# Recognition of a bacterial transporter by a nanobody

The target is a bacterial transporter, or possibly one domain of it. The site considered here spans several strands and their adjoining loops, with a mixture of charged, polar and nonpolar residues.

Target sequence: MKKLSFIAAMVMLSVAPAFSAEYREIQDNSFLIEEAYNQEDGVIQHIFTYQHMKGDSSLFTFTQEWPVPKQDHQLSYTIPVERIRGGGQDDTGFGDVAINYRYQAVLKEGIAFAPRFSLILPTGDEKKGLGTGTVGYQVNFPLSVKLAERWVTHYNMGITFTPDSKDAAGAKADTVATNYGASAIFLASKNLNLMLEIVGGTEQAVQGNGVTVDEHSLLVSPGLRYAIDIGKLQIVPGIAFPIGFGPSKGEYGAFAYLSFEHSLF

Starting nanobody (VHH), 119 residues: QVQLVESGGGLVQPGGSLRLSCAASGFDFDLYSMYWVRQAPGKGPEWLSHMSRDGDSIKYTDSVKGRFTISRDNAKNTLYLQMNSLKPDDTAVYYCVAGRTFVPTREYWGQGTQVTVSS

Backbone model:
């Protein structure tokens, strides 16, 4: 375990007498793991994320989530802006926009399950490496389970299929990506959640017509989020520190999160 | 400045061996997956081999499997290709290529080194 992850765990243990008797789950998304909670009826959420990884690459996203028409069905879209810096390159632009639909298949006390389907639109410039140049199809299967009084866990497993994905030279191949992971959320007080996430996966890179190469990843990310309630508005800032392990050894970065949740009507 | 500089090419007889090197500078080499690609006259590029950033995952195309060995030395920022049992069909310009996962990346290409297999 990295020193930062160990320090975060020691801080949580060290402040246990200072924890409030009041606590809650801030039902939002985890930072790298999708939680299985659709927006409540009449509630819209705006989510901003920013991730900066070693080697000067940055990803900014904006997501807006809508119950359509009720909590059972959620429509959302995600707009990425990417900056690729490093090795003498500095390209910034929009990536592939996602249109997302999530179905609240299970929502019971202590357990939620909400499969998500997404269309990944070819809005990014593939010649700059900002997109695939074709439509992608993604599913994810978020499961959320309350394991104990102050502990909630979230689990993901997903796959992304991109037919005729293009490299910068125009060569194309079908690619498949997989993702899996979990988050553990400690309910420290009414407004504070402490978070630890583990995310892994496999991506395929196009290496010529009909040819792909698999790349693997594994990240562990300690973080926290804090809820600010102002009338009907909830604001949730958060921060995390993704750290690479195994195939991702040497990767690290910072992740910032900010969401606004309010009544639609 | 990003640079990938291949060396070690030349003229060799069939059945001979060559070792190619690719010296990298201007980026964090140990964050990049590395590739060898060749292009013979009048043909499209052929992706020969891939090596993960840590060297733990290695793949070869069928035409070179068992004859070529990819390796890297992250301390020296250098990629290698040991080519044994060379055939006239291996005649091409050989390029090293660097790529990275997690974030959108641009592949970096060297300028290439000529390998000629002929009696």
């Amino acid at each position: 375990m990295k020193k930062l992850s160990f320090i975060a765990a020691m801080v949580m243990l060290s402040v246990a007498p200072a924890f409030s008797a009041e606590y809650r789950e801030i039902q939002d998304n985890s930072f790298l793991i999708e939680e299985a909670y659709n927006q409540e009826d009449g509630v819209i959420q705006h989510i901003f994320t920013y991730q900066h990884m070693k080697g000067d690459s940055s990803l900014f996203t904006f997501t807006q989530e809508w119950p359509v028409p009720k909590q059972d069905h959620q429509l959302s879209y995600t707009i990425p802006v990417e900056r690729i810096r490093g090795g003498g390159q500095d390209d910034t632009g929009f990536g592939d926009v996602a249109i997302n639909y999530r179905y609240q298949a299970v929502l019971k006390e202590g357990i939620a399950f909400a499969p998500r389907f997404s269309l990944i639109l070819p809005t990014g410039d593939e010649k700059k490496g900002l997109g695939t140049g074709t439509v992608g199809y993604q599913v994810n299967f978020p499961l959320s389970v309350k394991l104990a009084e102050r502990w909630v866990t979230h689990y993901n497993m997903g796959i992304t299929f991109t037919p005729d994905s293009k490299d910068a030279a125009g060569a194309k191949a079908d690619t498949v990506a997989t993702n899996y992971g979990a988050s553990a959320i400690f309910l420290a007080s009414k407004n504070l959640n402490l978070m630890l996430e583990i995310v892994g996966g496999t991506e395929q890179a196009v290496q010529g017509n009909g040819v792909t190469v698999d790349e693997h990843s594994l990240l562990v990310s300690p973080g926290l989020r804090y809820a600010i309630d102002i009338g009907k508005l909830q604001i949730v800032p958060g921060i995390a520190f993704p750290i690479g392990f195994g195939p991702s050894k040497g990767e690290y970065g910072a992740f910032a999160y900010l969401s606004f949740e309010h009544s639609l009507f | 400045q990003v640079q990938l500089v291949e060396s070690g090419g030349g003229l060799v007889q069939p059945g001979g061996s060559l070792r190619l090197s690719c010296a990298a500078s201007g980026f964090d080499f140990d964050l990049y997956s590395m590739y060898w690609v060749r292009q013979a006259p009048g043909k499209g590029p052929e992706w020969l081999s891939h090596m993960s950033r840590d060297g733990d995952s290695i793949k070869y195309t069928d035409s070179v499997k068992g004859r070529f060995t990819i390796s890297r030395d992250n301390a020296k920022n250098t990629l290698y290709l040991q080519m044994n049992s060379l055939k006239p069909d291996d005649t091409a310009v050989y390029y090293c290529v660097a790529g990275r996962t997690f974030v959108p990346t641009r592949e970096y290409w060297g300028q290439g080194t000529q390998v000629t297999v002929s009696s």

Numbering runs sequentially along each chain, not by an antibody convention. All structures and outcomes here are computed, and no affinity is measured. Each variant is built on and compared with the incumbent, the best design so far. The first incumbent is the starting nanobody, which has no reliably predicted binding position.

## 1. D56->S

Carrying D56->S in CDR2, the binder is predicted to attach about as firmly as before. The substitution removes a negative charge, but neither version docks convincingly, so no contacts can be compared. The starting design stays.

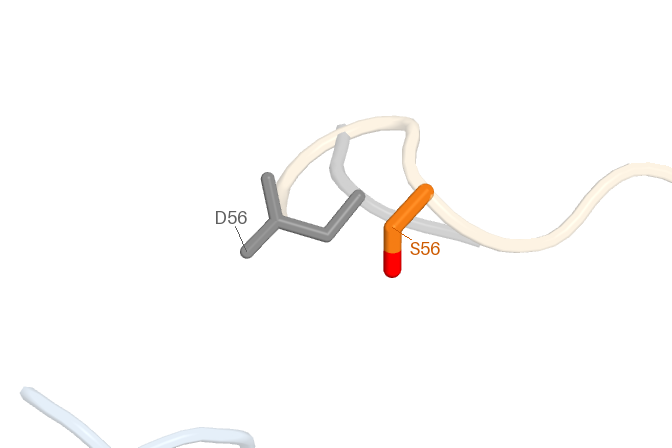
Binder substitution D56->S, with no target residue near enough to draw; close-ups show old side chains in gray, new ones in orange and target residues in blue. Dashes in these pictures mark polar contacts in a single prediction; the text goes by what most predictions agree on, which may be fewer bonds.

## 2. D28->A and K59->L

With D28->A in CDR1 and K59->L in CDR2, predicted affinity comes out behind the incumbent's. Both replace charged side chains with nonpolar ones. Docking remains uncertain and offers no explanation, and neither is kept.

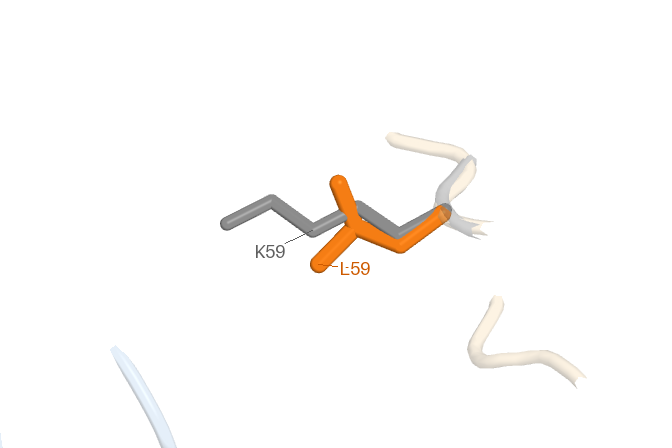
K59->L, with the old binder laid onto the new pose and no target residue within drawing range.

## 3. R100->S and V103->D

Following R100->S and V103->D in CDR3, the binder is expected to bind more weakly. The loop becomes more negative and loses a hydrophobic side chain, but without a dependable pose the cause is unresolved. Both are discarded.

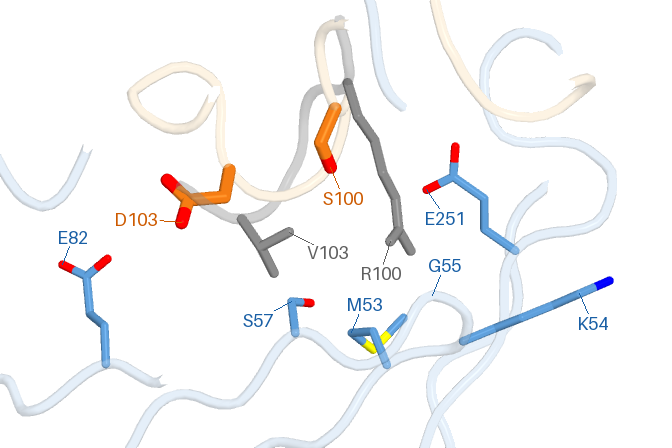
R100->S and V103->D near target M53, K54, S57, E82 and E251.

## 4. F102->L and P104->V

With F102->L and P104->V in CDR3, the binder holds the target more firmly in the model. A defined pose emerges, with binder L102 against target L219 and E251, and binder V104 against target S57, E82 and I84. Leucine may fit where a rigid ring does not, and removing proline may free the backbone, though the two effects cannot be separated. This variant becomes the incumbent.

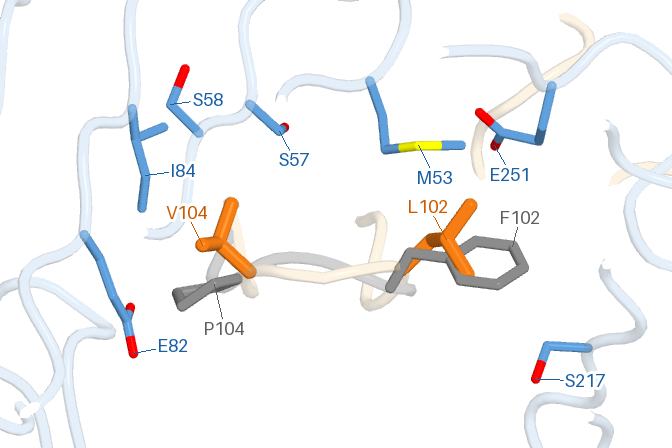
F102->L and P104->V beside target S57, E82, I84 and E251.

## 5. L102->F and Y108->W

Carrying L102->F and Y108->W in CDR3, the binder is predicted to attach less firmly. In the incumbent, L102 meets target L219 and E251, while Y108 rests on target G86 and hydrogen-bonds to the backbone of R85. The variant has no dependable pose. Either larger ring could be responsible, and both are dropped.

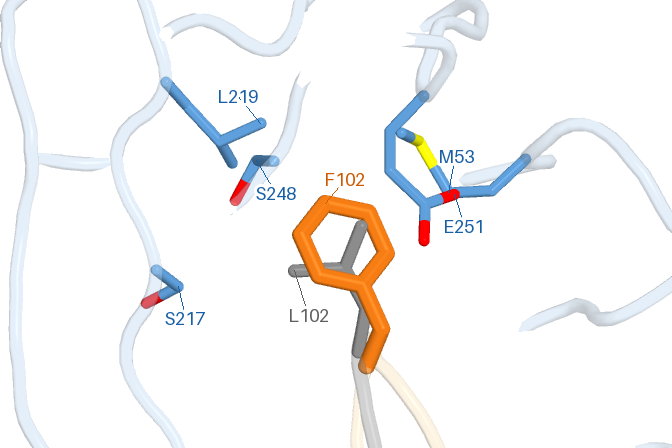
L102->F near target M53, L219 and E251.

## 6. G99->L

The computed affinity of the G99->L variant comes out ahead. Glycine at this CDR3 position makes no lasting contact, whereas leucine reaches target A205 and E215. It plausibly fills vacant space, and may also restrain the loop. L99 is carried forward.

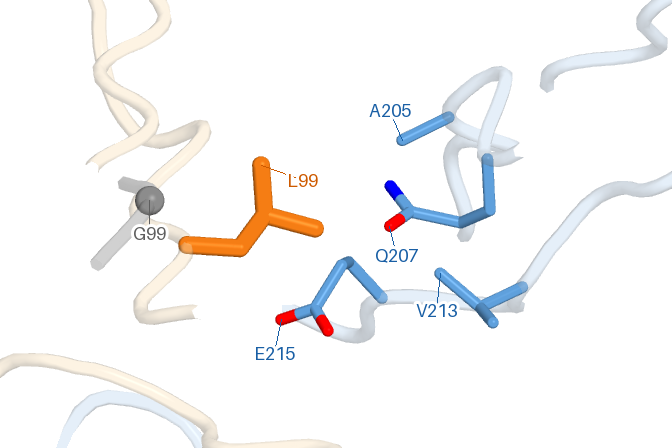
G99->L beside target A205, Q207, V213 and E215.

## 7. V104->T and E107->R

Following V104->T and E107->R in CDR3, the binder is predicted to bind much more strongly. Threonine keeps valine's shape and its contact with target E82, while its hydroxyl allows a hydrogen bond to target S57.

Binder E107 hydrogen-bonds to target Q207 but lies near D167, another negative charge. Arginine instead rests against D167 and bonds to the backbone of target V206. Meanwhile binder H50 switches its hydrogen bond from target E215 to Q207. Relief of repulsion and better polar pairing probably both help, in unknown shares. Both substitutions enter the incumbent.

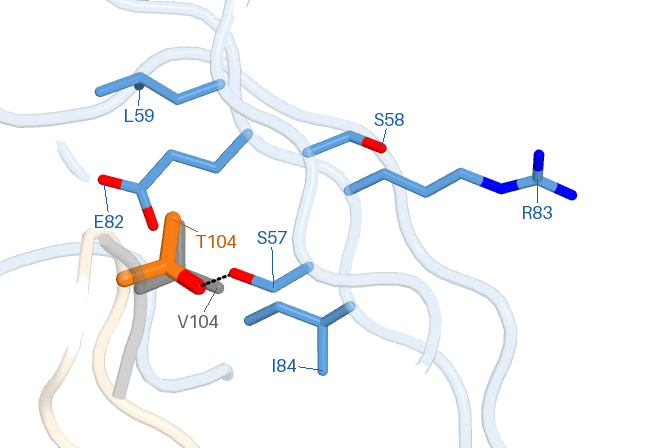
V104->T beside target S57, E82 and I84.

## 8. L99->W and Y108->R

With L99->W and Y108->R in CDR3, the modelled hold is far weaker. Tryptophan lies against target E203, A205 and E215, where the incumbent's leucine now only grazes the surface. Arginine leaves target G86 for hydrogen bonds to Q89 and the G87 backbone. Binder W47 and H50, however, lose their hydrogen bonds to target Q207, which may outweigh these gains. Neither substitution is kept.

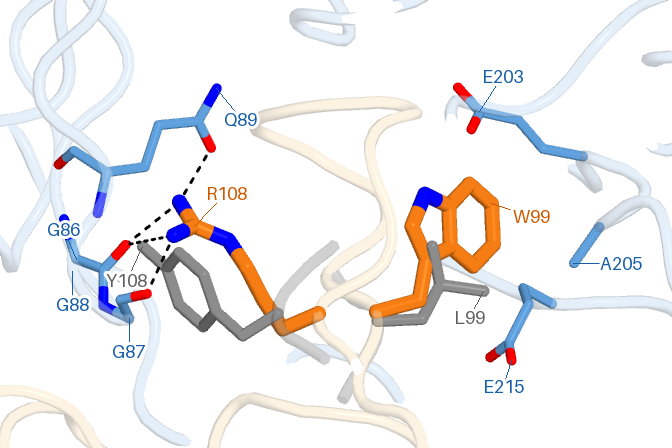
L99->W and Y108->R near target G86, G87, Q89, E203, A205 and E215.

## 9. R107->P

Carrying R107->P, the binder is expected to attach far less firmly. Proline touches target Q207 but replaces neither arginine's contact with D167 nor its bond to the V206 backbone. The pose shifts, and binder Y35 and W47 lose Q207. The position seems to suit a long hydrogen-bond donor, although proline's backbone constraint could also matter. R107 stays.

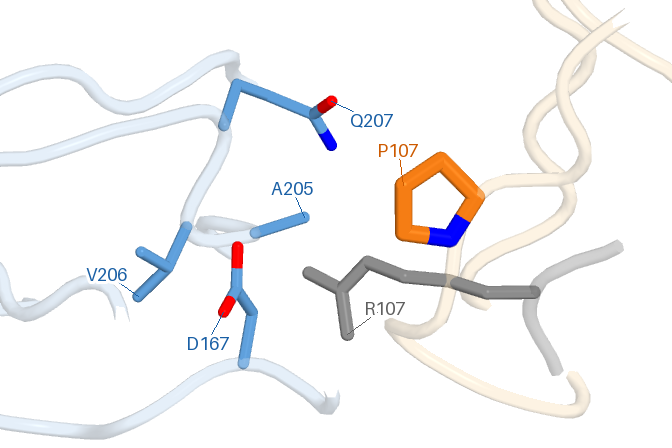
R107->P among target D167, V206 and Q207.

## 10. Y108->R

The predicted affinity of the Y108->R variant comes out far behind. Arginine again trades target G86 for G87 and Q89, and binder W47 and H50 again lose Q207. This substitution thus suffices for a large decline, leaving the effect of W99 in variant 8 unknown. Tyrosine's flat ring may lie better on the glycine-rich loop, and it is retained.

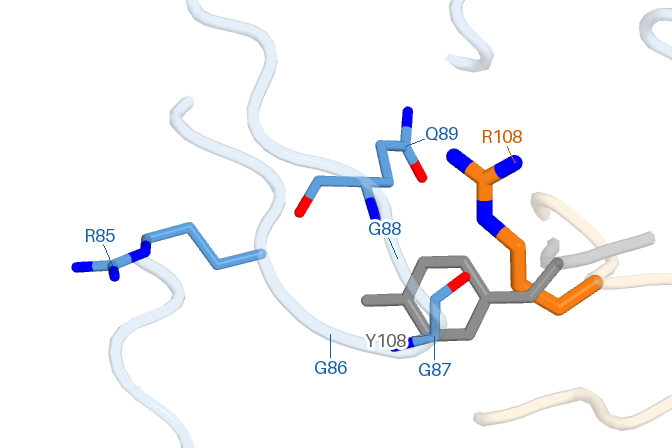
Y108->R along target R85, G86, G87, G88 and Q89.

## 11. R100->S and Y108->T

Following R100->S and Y108->T, computed binding is much weaker. Binder R100 forms a salt bridge with target E251 and a hydrogen bond to the K54 backbone, and the short, neutral serine supplies neither. Threonine at 108 touches target G87 in place of G86. Binder T104 also loses its bond to target S57, and R107 its contact with D167. Either substitution could drive the decline, and both are rejected.

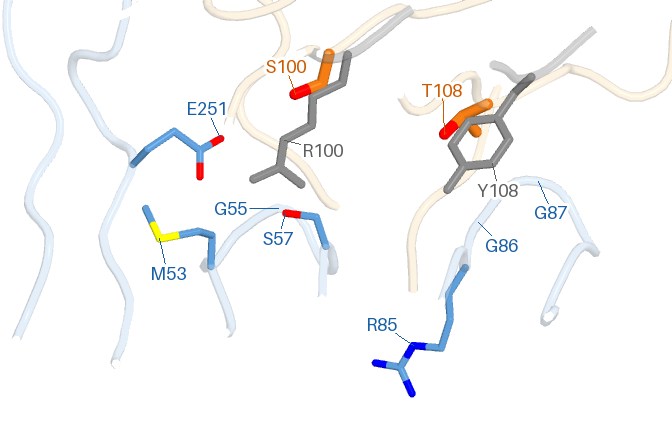
R100->S and Y108->T near target G55, G86, G87 and E251.

## 12. S33->Y

With S33->Y in CDR1, the binder holds the target far less firmly in the prediction. Serine hydrogen-bonds to target E215, whereas tyrosine leans on E215 and bonds to the H216 backbone. Binder T101 gains bonds to E215, but H50 loses target Q207 and R107 loses D167. The ring probably takes up too much room, and serine stays.

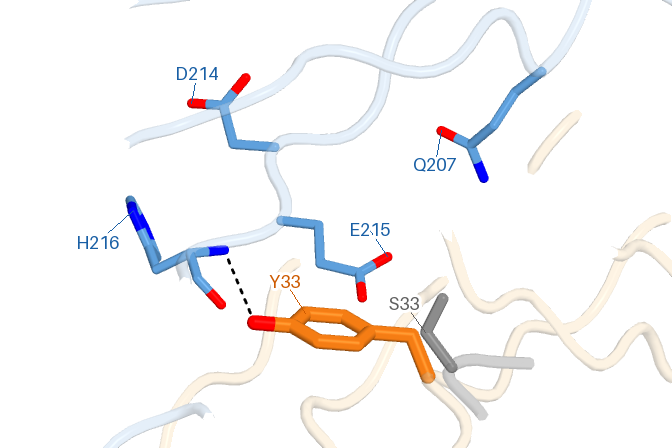
S33->Y beside target Q207, E215 and H216.

## 13. D28->M and V103->M

Carrying D28->M in CDR1 and V103->M in CDR3, the binder is predicted to attach much less firmly. Binder M28 presses on target K54 and G55, which aspartate only brushes. M103 adds target S57 and S58 to valine's contacts with Q51, M53 and L59. Yet binder W47 and H50 lose their bonds to target Q207, suggesting that added bulk at one position or both unseats the binder. The incumbent stands.

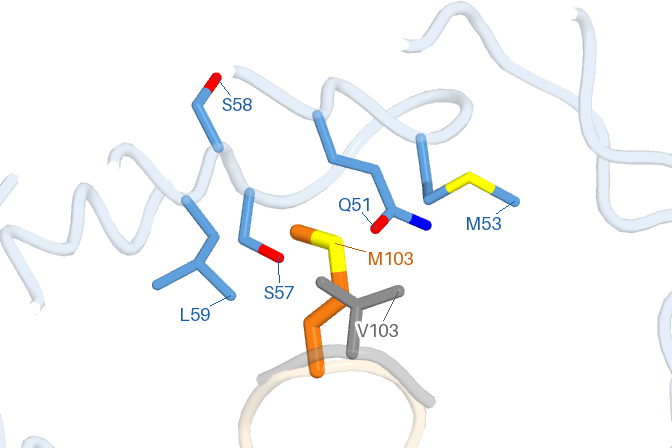
V103->M against target Q51, M53, S57, S58 and L59.

## 14. S33->W and R106->E

With S33->W in CDR1 and R106->E in CDR3, modelled affinity comes out far behind. Tryptophan touches target E215 without serine's hydrogen bond. Glutamate keeps arginine's contact with target I84 and adds a bond to S57, but the bonds from binder W47 and H50 to target Q207 disappear. Crowding at 33 would agree with variant 12, though the charge reversal may contribute. Both are discarded.

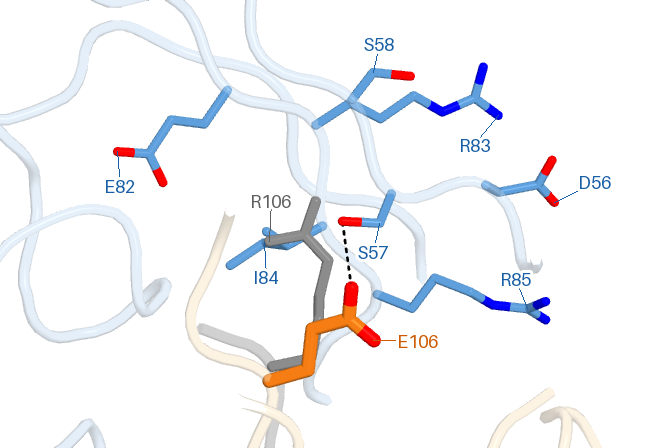
R106->E near target S57, E82 and I84.

## 15. L102->A

Following L102->A, the binder is expected to bind far more weakly. Leucine sits against target L219 and E251, while alanine loses L219 and scarcely reaches E251. Binder W47 and H50 also let go of target Q207. Leucine's nonpolar volume appears to help seat the wider interface, and it stays.

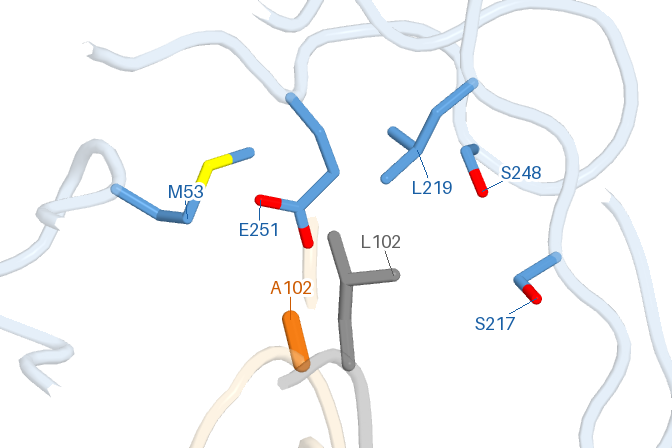
L102->A near target M53, L219 and E251.

## 16. L31->T and V103->E

With L31->T in CDR1 and V103->E in CDR3, the predicted hold is far weaker. In the incumbent, L31 lies against target K54, G250 and E251, and V103 against Q51, M53 and L59. The variant has no trustworthy pose. A charge beside nonpolar M53 and L59 is a plausible penalty, but so is shortening L31. Neither is kept.

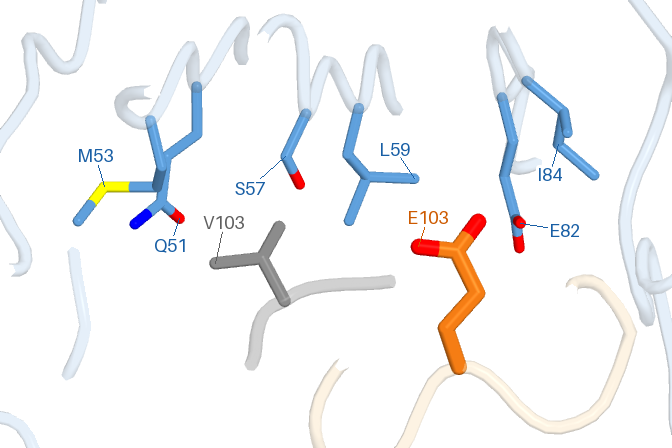
V103->E near target Q51, M53 and L59, with the variant laid onto the earlier design's pose.

## The resulting design

The best design is variant 7, carrying G99->L, F102->L, P104->T and E107->R, all in CDR3. It has a confidently modelled interface and is predicted to bind far better than the starting nanobody.

Final sequence: QVQLVESGGGLVQPGGSLRLSCAASGFDFDLYSMYWVRQAPGKGPEWLSHMSRDGDSIKYTDSVKGRFTISRDNAKNTLYLQMNSLKPDDTAVYYCVALRTLVTTRRYWGQGTQVTVSS

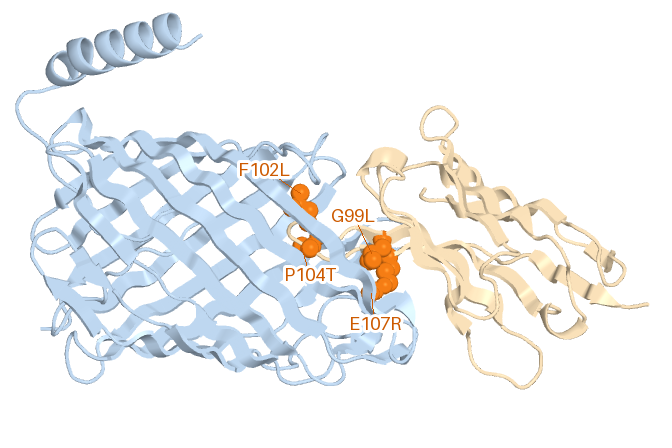
The final complex, with the target pale blue, the binder pale orange and side chains that differ from the start as orange spheres.

## What this target asks of a binder

The predictions favor medium-sized aliphatic side chains in CDR3: L99 near target A205, L102 against L219 and E251, and V103 against M53 and L59. Around these, they favor a small hydroxyl at 104 for target S57, arginine at 107 for D167 and the V206 backbone, arginine at 100 for E251, and tyrosine at 108 over G86. Support for V103, T104 and R100 comes only from paired substitutions and modelled contacts.

Outside CDR3, they favor a small hydrogen-bonding residue at 33 facing target E215, and Y35, W47 and H50 gathered around target Q207. Loss of Q207 contacts recurs among variants with much weaker predicted binding, even when new contacts form elsewhere.

The predictions argue against a bulky ring at 33, alanine at 102, proline at 107 and arginine at 108, and more tentatively against a negative charge at 103 or 107.